# A minibinder against a Pisolithus orientalis esterase domain

The surface this binder covers includes an exposed strand edge, a neighbouring helix and several loops of the SGNH hydrolase-type esterase domain-containing protein from Pisolithus orientalis. The 63-residue minibinder pairs its first strand with that edge and lays its helix alongside. All structures and binding outcomes here are computed, not measured.

Target sequence: MRSAQIFAMQHQQLHVPKVQLLTIWFGANDAAPFPNRQHVPRDQYRENLEHLVNMVRSPTSPYYSPSTRIILITPPPVNSHQRQDRNFDATKSYAEAVNELGTALAIPVADVWAAMWDASGRDERALEKFLHDGLHLNEAGYEVVYNLIMKIIEEKYPEIHYDRLETVFPPYWANVEVE

Starting binder: MRELLEKALEIAYLAAEIISSDDDDDDPDIVFTLSDGDDDDDDYEFTVTVFTPKGVETFTVRV

This is the structural model for those sequences.
Amino acid sequence: MRSAQIFAMQHQQLHVPKVQLLTIWFGANDAAPFPNRQHVPRDQYRENLEHLVNMVRSPTSPYYSPSTRIILITPPPVNSHQRQDRNFDATKSYAEAVNELGTALAIPVADVWAAMWDASGRDERALEKFLHDGLHLNEAGYEVVYNLIMKIIEEKYPEIHYDRLETVFPPYWANVEVE
Amino acid sequence: MRELLEKALEIAYLAAEIISSDDDDDDPDIVFTLSDGDDDDDDYEFTVTVFTPKGVETFTVRV
């Protein structure tokens, strides 16, 4: 799975509502080891992330949107016992790249990798409580993500009205995988 | 790669613009979440999820 995408409103020249928050959540597929065709080398992965951020934050970008807040989200840990096409240590290394980039760019990071790993008791098999097939999140997994994002908003972006965001952004991800 | 990412952003931007125009536009709060797309080996795609007061819309952007 490749992730990353960015929203910049100012080039379009139409009536466009203000984007309050952009979350960028990628790396689960980028970290899949070669020869998986989705693999992206770690240095290129970090560069792609930085490029996406700069498209939003650079005044010379056609996607420039200086009022849009950004949160980076680390890829979740994988359960190698359920997914032979994934590697636990590789995904960890890519999550570390996101944390390093967030520090370098002063962008908050929702460290889903660390939160799920700690909540599993640091036991790869226990990740089943958050992953339904060793890679994709179940409802409990999405709730971890939601809670991390809401904590970052409270701590780093308190100007975003919390009550309004819960009207728009309650745990939407927690309900996506109910079926 | 960069050109493909820019195209993905343009498509996602246009989708979000259309959604905002059709809905309550007094002061809509838009939250974008980008996540990994399908883990199919042959396709490179991104998922754009748009959260608005009226609901959630999901788009696939292929690059």
């Amino acid at each position: 799975m490749r992730s990353a995408q960015i929203f910049a409103m100012q080039h379009q020249q139409l009536h466009v509502p203000k984007v309050q928050l952009l979350t960028i959540w990628f790396g689960a597929n980028d970290a899949a080891p070669f020869p998986n065709r989705q693999h992206v080398p770690r240095d290129q992965y970090r560069e792609n992330l930085e490029h996406l951020v700069n498209m939003v934050r650079s005044p010379t970008s056609p996607y420039y949107s200086p009022s849009t807040r950004i949160i980076l989200i680390t890829p979740p840990p994988v359960n190698s016992h359920q997914r032979q096409d994934r590697n636990f240590d590789a995904t960890k290394s890519y999550a570390e790249a996101v944390n390093e980039l967030g520090t370098a760019l002063a962008i908050p990071v929702a460290d889903v990798w660390a939160a799920m790993w700690d909540a599993s008791g640091r036991d790869e098999r226990a990740l089943e409580k958050f992953l339904h097939d060793g890679l994709h999140l179940n409802e409990a997994g999405y709730e971890v993500v939601y809670n991390l994002i809401m904590k970052i908003i409270e701590e780093k972006y308190p100007e975003i009205h919390y009550d309004r965001l819960e009207t728009v952004f309650p745990p939407y991800w927690a309900n996506v995988e109910v079926e | 790669m960069r050109e493909l990412l820019e195209k993905a952003l343009e498509i996602a931007y246009l989708a979000a613009e259309i959604i905002s125009s059709d809905d309550d536009d007094d002061d809509p709060d838009i939250v974008f979440t980008l996540s990994d797309g399908d883990d199919d080996d042959d396709d490179y795609e991104f998922t754009v999820t748009v959260f608005t007061p009226k609901g959630v819309e999901t788009f696939t952007v292929r690059v």

Each step makes substitutions in the working design, the best binder so far, and is compared with it.

## The helix and the paired strand

Step 1. Is the Y13F+I30F variant a stronger binder?

Result: No, it is predicted to be weaker. In the starting design, binder Tyr13 in the helix rests against target Val16, while binder Ile30 in the first strand touches target Val19 and shares a backbone hydrogen bond with target Gln20. The variant cannot be placed reliably, so its contacts offer no explanation. The starting design stays.

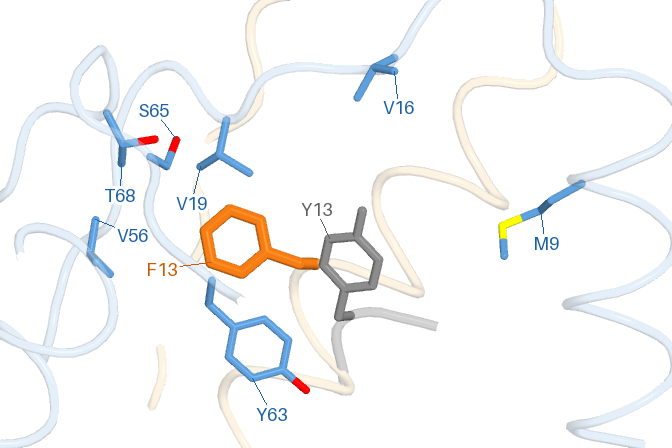
Y13F near target Val16, Val19 and Tyr63, with the old side chain gray, the new one orange and target residues blue. Here and below, any dashes link polar atoms that lie close in one sampled model; the text goes by what most predictions agree on, which may be fewer bonds.

Step 2. With L5Q+Y13F, would the binder hold the target more firmly?

Result: Yes, the model expects a firmer hold. Binder Leu5 only grazes target His51 and Leu52, whereas Gln5 lies against target Phe26 and Leu52. Without its hydroxyl, the binder's ring at 13 moves from target Val16 to Val19, Val56, Tyr63 and Ser65. Fuller packing is a plausible cause, though neither substitution can be credited alone. Both enter the working design.

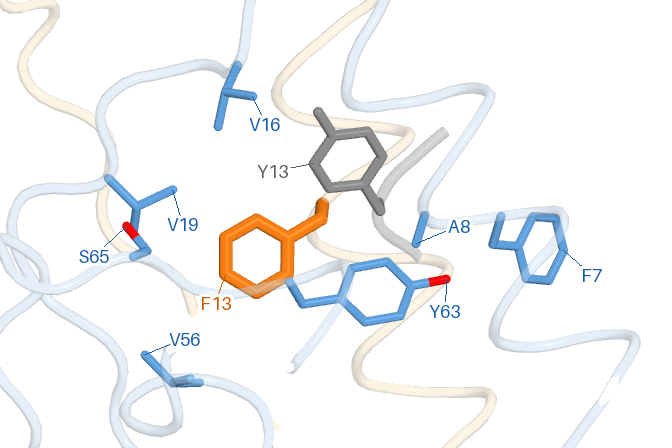
Y13F among target Val16, Val19, Val56 and Tyr63.

Step 3. Does S35Q+D39N bind better or worse than the working design?

Result: Neither; predicted binding is about the same. Binder Gln35 leans on target Trp25 as the serine does. In the following binder loop, Asp39 hardly reaches the target and Asn39 finds no lasting partner. Neither is kept.

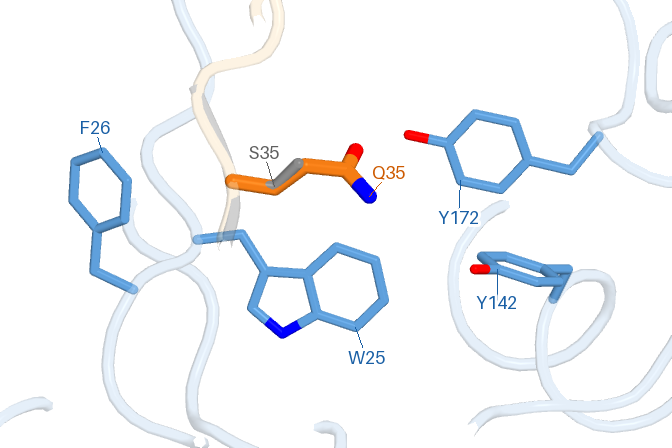
S35Q beside target Trp25 and Phe26.

Step 4. Does I30F at least match the working design?

Result: No, it is predicted to fall short. Binder Phe30 keeps the backbone bond to target Gln20, adds one to Leu21, and touches target Lys18 and Val19. Elsewhere, binder Thr33 leaves target Trp173. The local gains do not explain the drop; perhaps a rigid ring fits this end of the strand poorly. Ile30 stays.

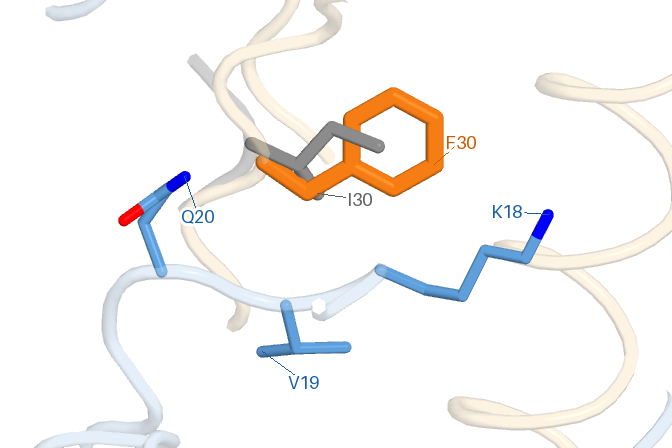
I30F beside target Lys18, Val19 and Gln20.

Step 5. Does F32L give tighter, looser or the same binding?

Result: Tighter, by prediction. Midway along the binder's first strand, Leu32 preserves the backbone bonds to target Leu21 and Thr23, but packs against target Leu22 where Phe32 meets Val19. The binder shifts, and its Asp29 and Asp43 gain polar contacts with target Gln20 and Arg37, respectively. The smaller side chain may let the paired strands settle more comfortably. F32L is carried forward.

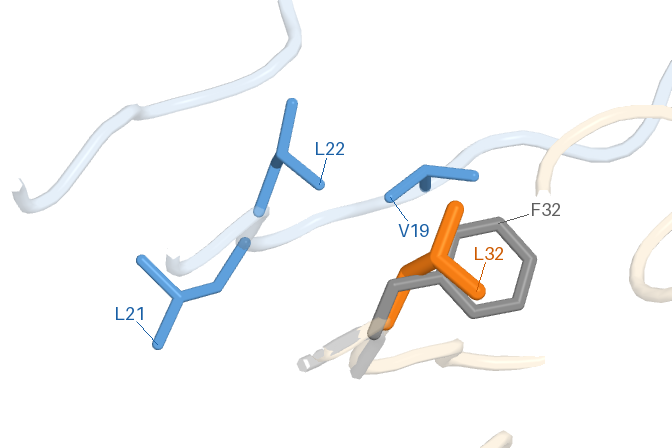
F32L beside target Val19, Leu21 and Leu22.

Step 6. Is I30R better, worse or the same?

Result: Predicted binding is far worse. Binder Arg30 hydrogen-bonds to the backbone of target Lys18, but gives up isoleucine's contact with target Val19 and its backbone bond to Gln20. As the binder moves, its Asp40 and Asp43 lose salt bridges to target Arg83 and Arg37. A long, charged side chain seems ill suited to this nonpolar contact. Ile30 stays.

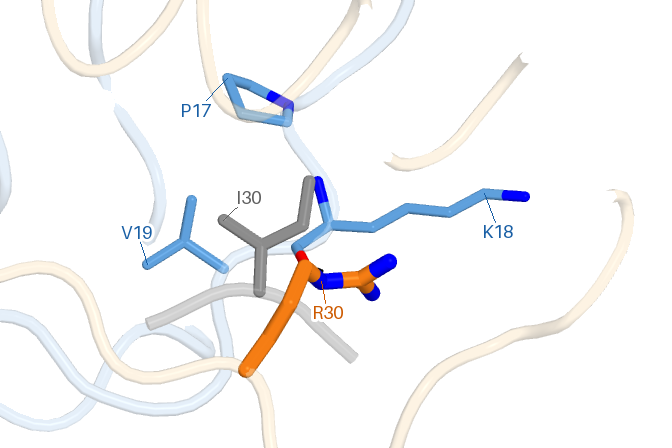
I30R beside target Pro17, Lys18 and Val19.

Step 7. Is the Q5N variant a stronger binder?

Result: No, it is modelled as weaker. In the working design, binder Gln5 now hydrogen-bonds to target Asp30 as well as touching Phe26 and Leu52. Asn5 keeps target Leu52, loses the other two and bonds to the backbone of target Asn48. One carbon shorter, it probably lacks the reach. Gln5 stays.

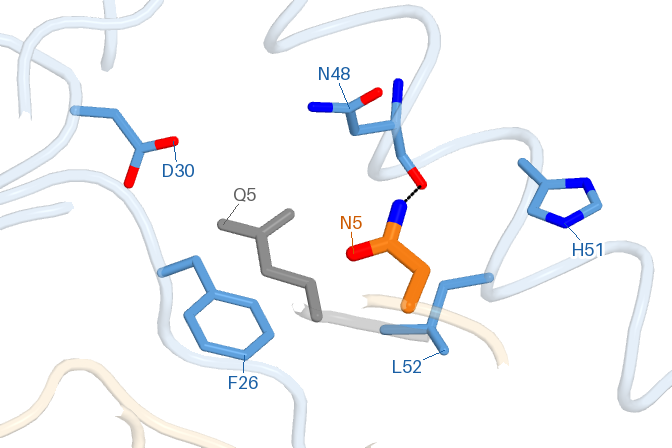
Q5N among target Phe26, Asp30, Asn48 and Leu52.

Step 8. With I30L, would the binder hold on more firmly?

Result: No, the predicted hold is about as firm. Binder Leu30 loses the contact with target Val19 but pairs its backbone with target Gln20 and Leu21. Similar size and aliphatic character probably make it an acceptable stand-in. It is not adopted.

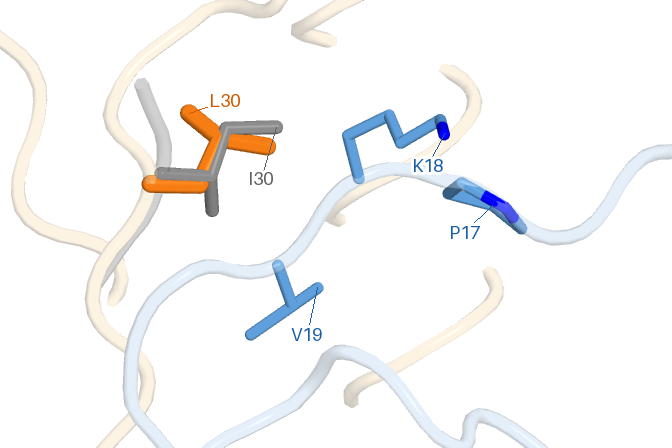
I30L beside target Pro17, Lys18 and Val19.

## The helix face at target Met55 and Tyr63

Step 9. Does E6L improve or reduce binding?

Result: Neither, according to the model. Binder Leu6 lies against target His51 and Met55, just as Glu6 does, although the binder shifts. Glutamate's carbon stem may already supply the packing available here. Glu6 stays.

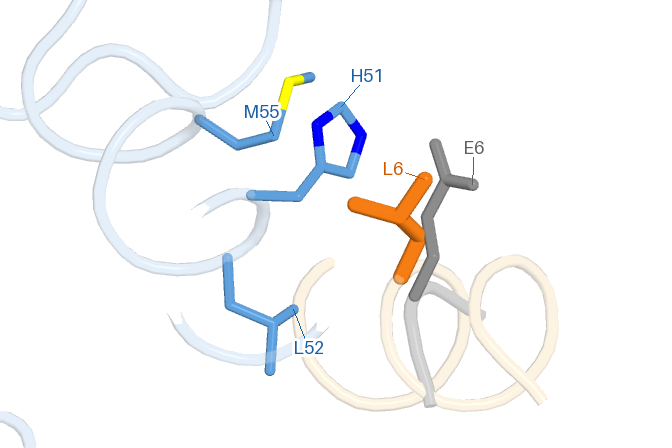
E6L beside target His51 and Met55.

Step 10. Is E10M at least as good as the working design?

Result: Yes, it is predicted to match it. Binder Glu10 and Met10 both rest on target Tyr63, suggesting that either long, flexible side chain can serve, charged or not. Glu10 stays.

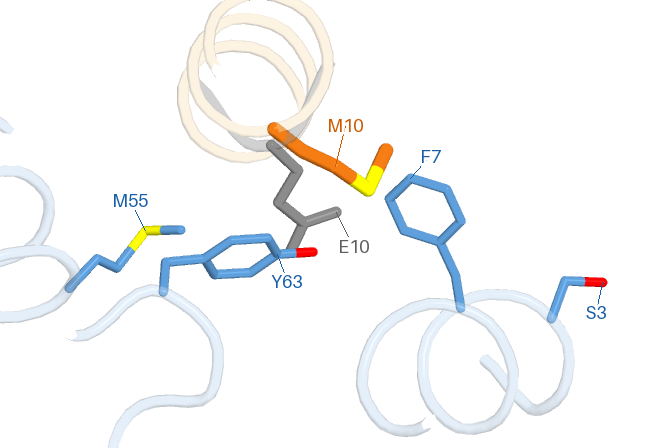
E10M near target Met55 and Tyr63.

## The third strand

Step 11. Does V56K make binding tighter, looser or no different?

Result: Tighter, as computed. In the binder's third strand, Val56 touches target Pro170, while the longer Lys56 hydrogen-bonds to the backbone of target Ala174. The binder repositions: its Ile18 meets target Met9, its Glu57 forms a salt bridge with target Arg2, and its Phe59 packs against that arginine. The gain may owe as much to this new seating as to the lysine's own bond. V56K is carried forward.

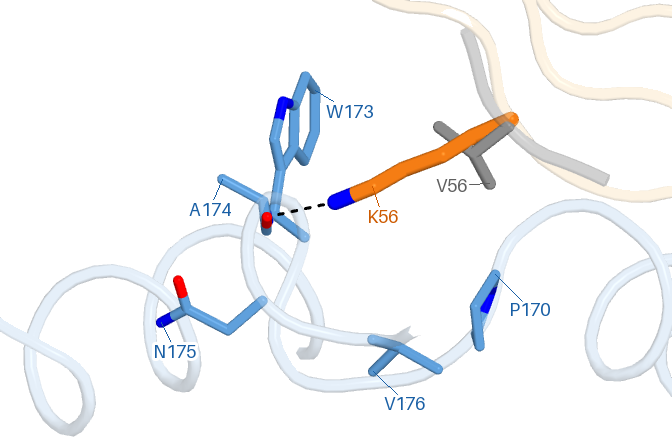
V56K near target Pro170, Trp173 and Ala174.

## Where helix and strand meet the target

Step 12. Is Q5Y+L9V better, worse or the same?

Result: Worse, in the prediction. Binder Tyr5 keeps glutamine's contacts with target Phe26 and Leu52, adds Asn48 and Leu49, and hydrogen-bonds to target Asp30. Binder Val9 keeps leucine's contacts with target Leu52 and Met55 but exchanges Leu22 for Tyr63. Valine is shorter and less favorable in helices, which could outweigh tyrosine's additions, but the two effects cannot be separated. Neither is kept.

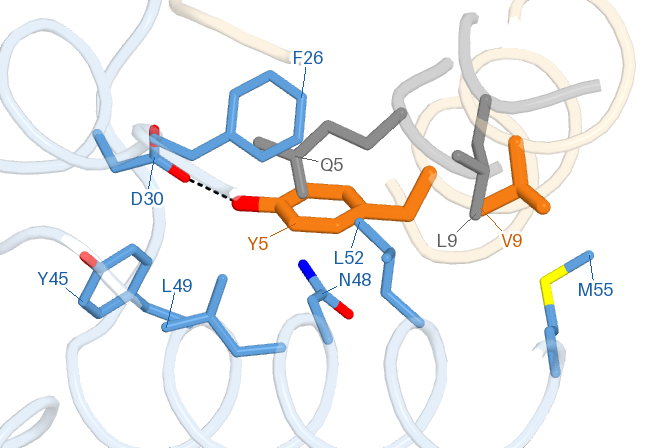
Q5Y+L9V among target Phe26, Asp30, Leu52 and Met55.

Step 13. Is the I30H+T33M variant a stronger binder?

Result: No, it is expected to be much weaker. Binder His30 retains isoleucine's local contacts, and binder Met33 reaches target Trp173 where threonine only brushes target Thr23 and Phe169. However, the binder shifts and loses the contacts with target Arg2 and Met9 gained in step 11. A ring at 30 is suspect after step 4, though Met33 may contribute. Both are dropped.

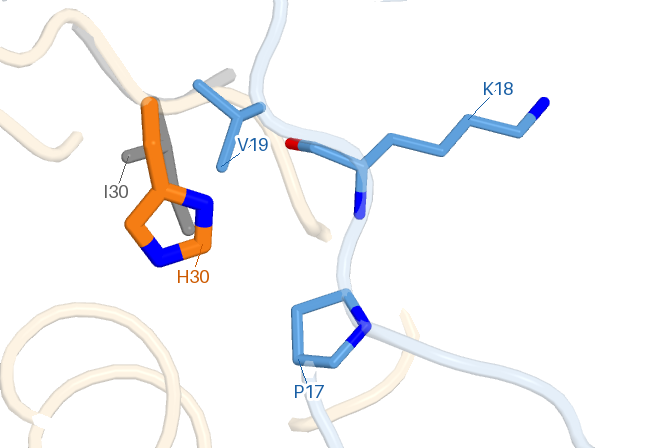
I30H beside target Pro17, Lys18 and Val19.

Step 14. Would I30F give the present working design a firmer hold?

Result: No, the predicted hold is far less firm. Binder Phe30 preserves backbone pairing but touches target Pro17 instead of Val19. The contacts with target Arg2 and Met9 again vanish, this time through a single substitution. A ring here seems to disturb how distant parts of the binder sit. Ile30 stays.

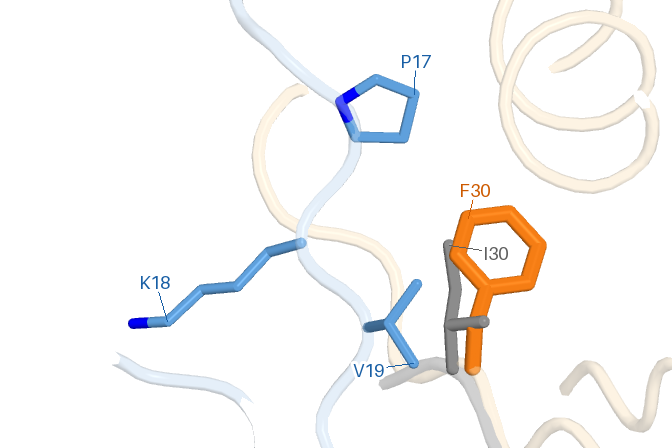
I30F beside target Pro17, Lys18 and Val19.

## Around the target's N-terminal helix

Step 15. Does L14I bind better or worse?

Result: Neither; the modelled binding is about equal. Like the leucine it replaces, binder Ile14 touches target Met9 and Gln10, and it also reaches target Leu14. Binder Glu57 loses its salt bridge to target Arg2. Either aliphatic shape appears to fit, and the leucine stays.

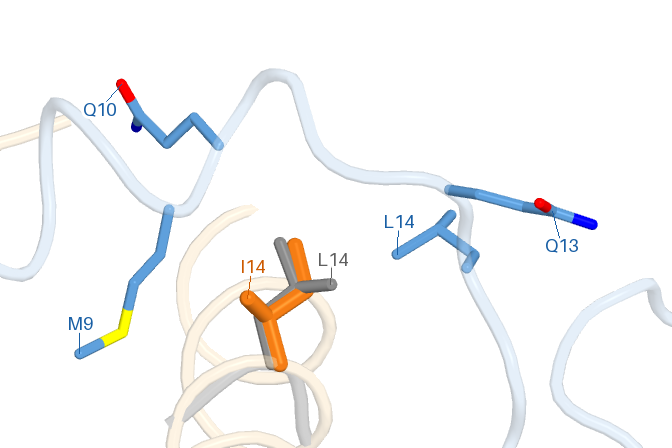
L14I beside target Met9, Gln10 and Leu14.

Step 16. Does I11W+D23L at least match the working design?

Result: Yes, and it is predicted to surpass it. Binder Ile11 touches target Ile6, yet Trp11 has no consistent target partner, nor does either residue at binder loop position 23. Elsewhere, binder Gln5 regains its bond to target Asp30 and binder Asp36 pairs with the backbone of target Trp25, while binder Asp43 loses its salt bridge. Direct contacts do not explain the gain, and neither substitution is tested alone. Both are kept.

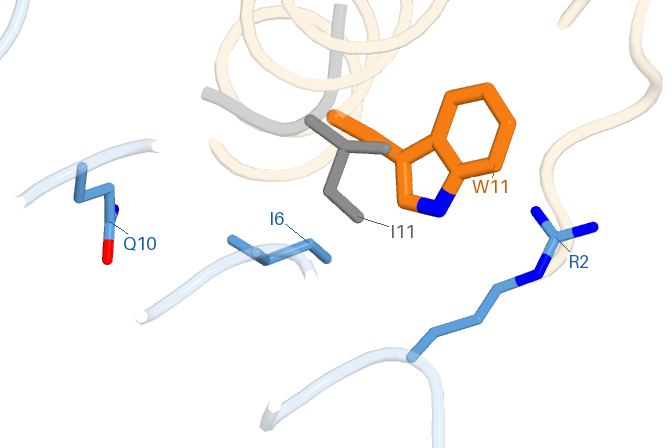
I11W near target Arg2, Ile6 and Gln10.

## The resulting interface

The best design carries L5Q+I11W+Y13F+D23L+F32L+V56K. It is predicted to bind far better than the starting design, with a confidently modelled interface.

Final binder: MRELQEKALEWAFLAAEIISSDLDDDDPDIVLTLSDGDDDDDDYEFTVTVFTPKGKETFTVRV

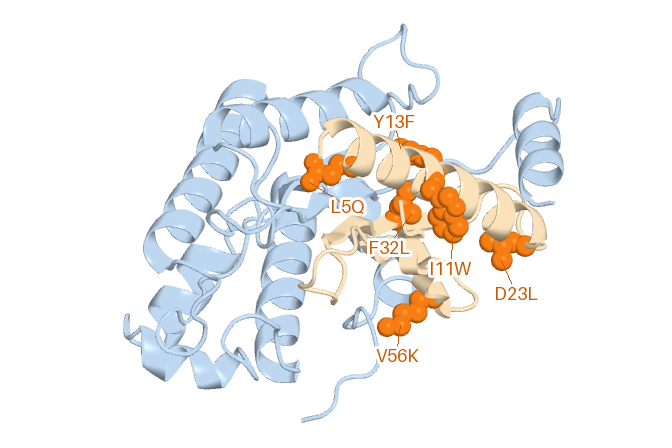
The final complex, with the target pale blue, the binder pale orange and side chains that differ from the start as orange spheres.

## What the predictions favor

The predictions favor a binder strand, positions 30 to 36, paired with the target backbone from Gln20 to Trp25. Binder position 30 suits isoleucine or leucine, and 32 prefers leucine to phenylalanine.

On the binder helix, the favored set is Gln5 reaching target Phe26 and Asp30, Leu9 against target Leu22, Leu52 and Met55, and Phe13 against target Val19 and Val56. Binder positions 6, 10 and 14 tolerate the nonpolar replacements tried, without benefit.

Around this core, binder Phe51 covers target Val168, Phe169 and Pro170, and binder Asp29, Asp40 and Asp42 pair with target Arg164, Arg83 and Arg37; none of these is varied here. Lysine is favored over valine at binder position 56, although its bond to target Ala174 does not persist in the final model. Binder Trp11 and Leu23 help as a pair, possibly indirectly.

The predictions argue against rings or arginine at binder position 30, asparagine at 5, and Tyr5 combined with Val9.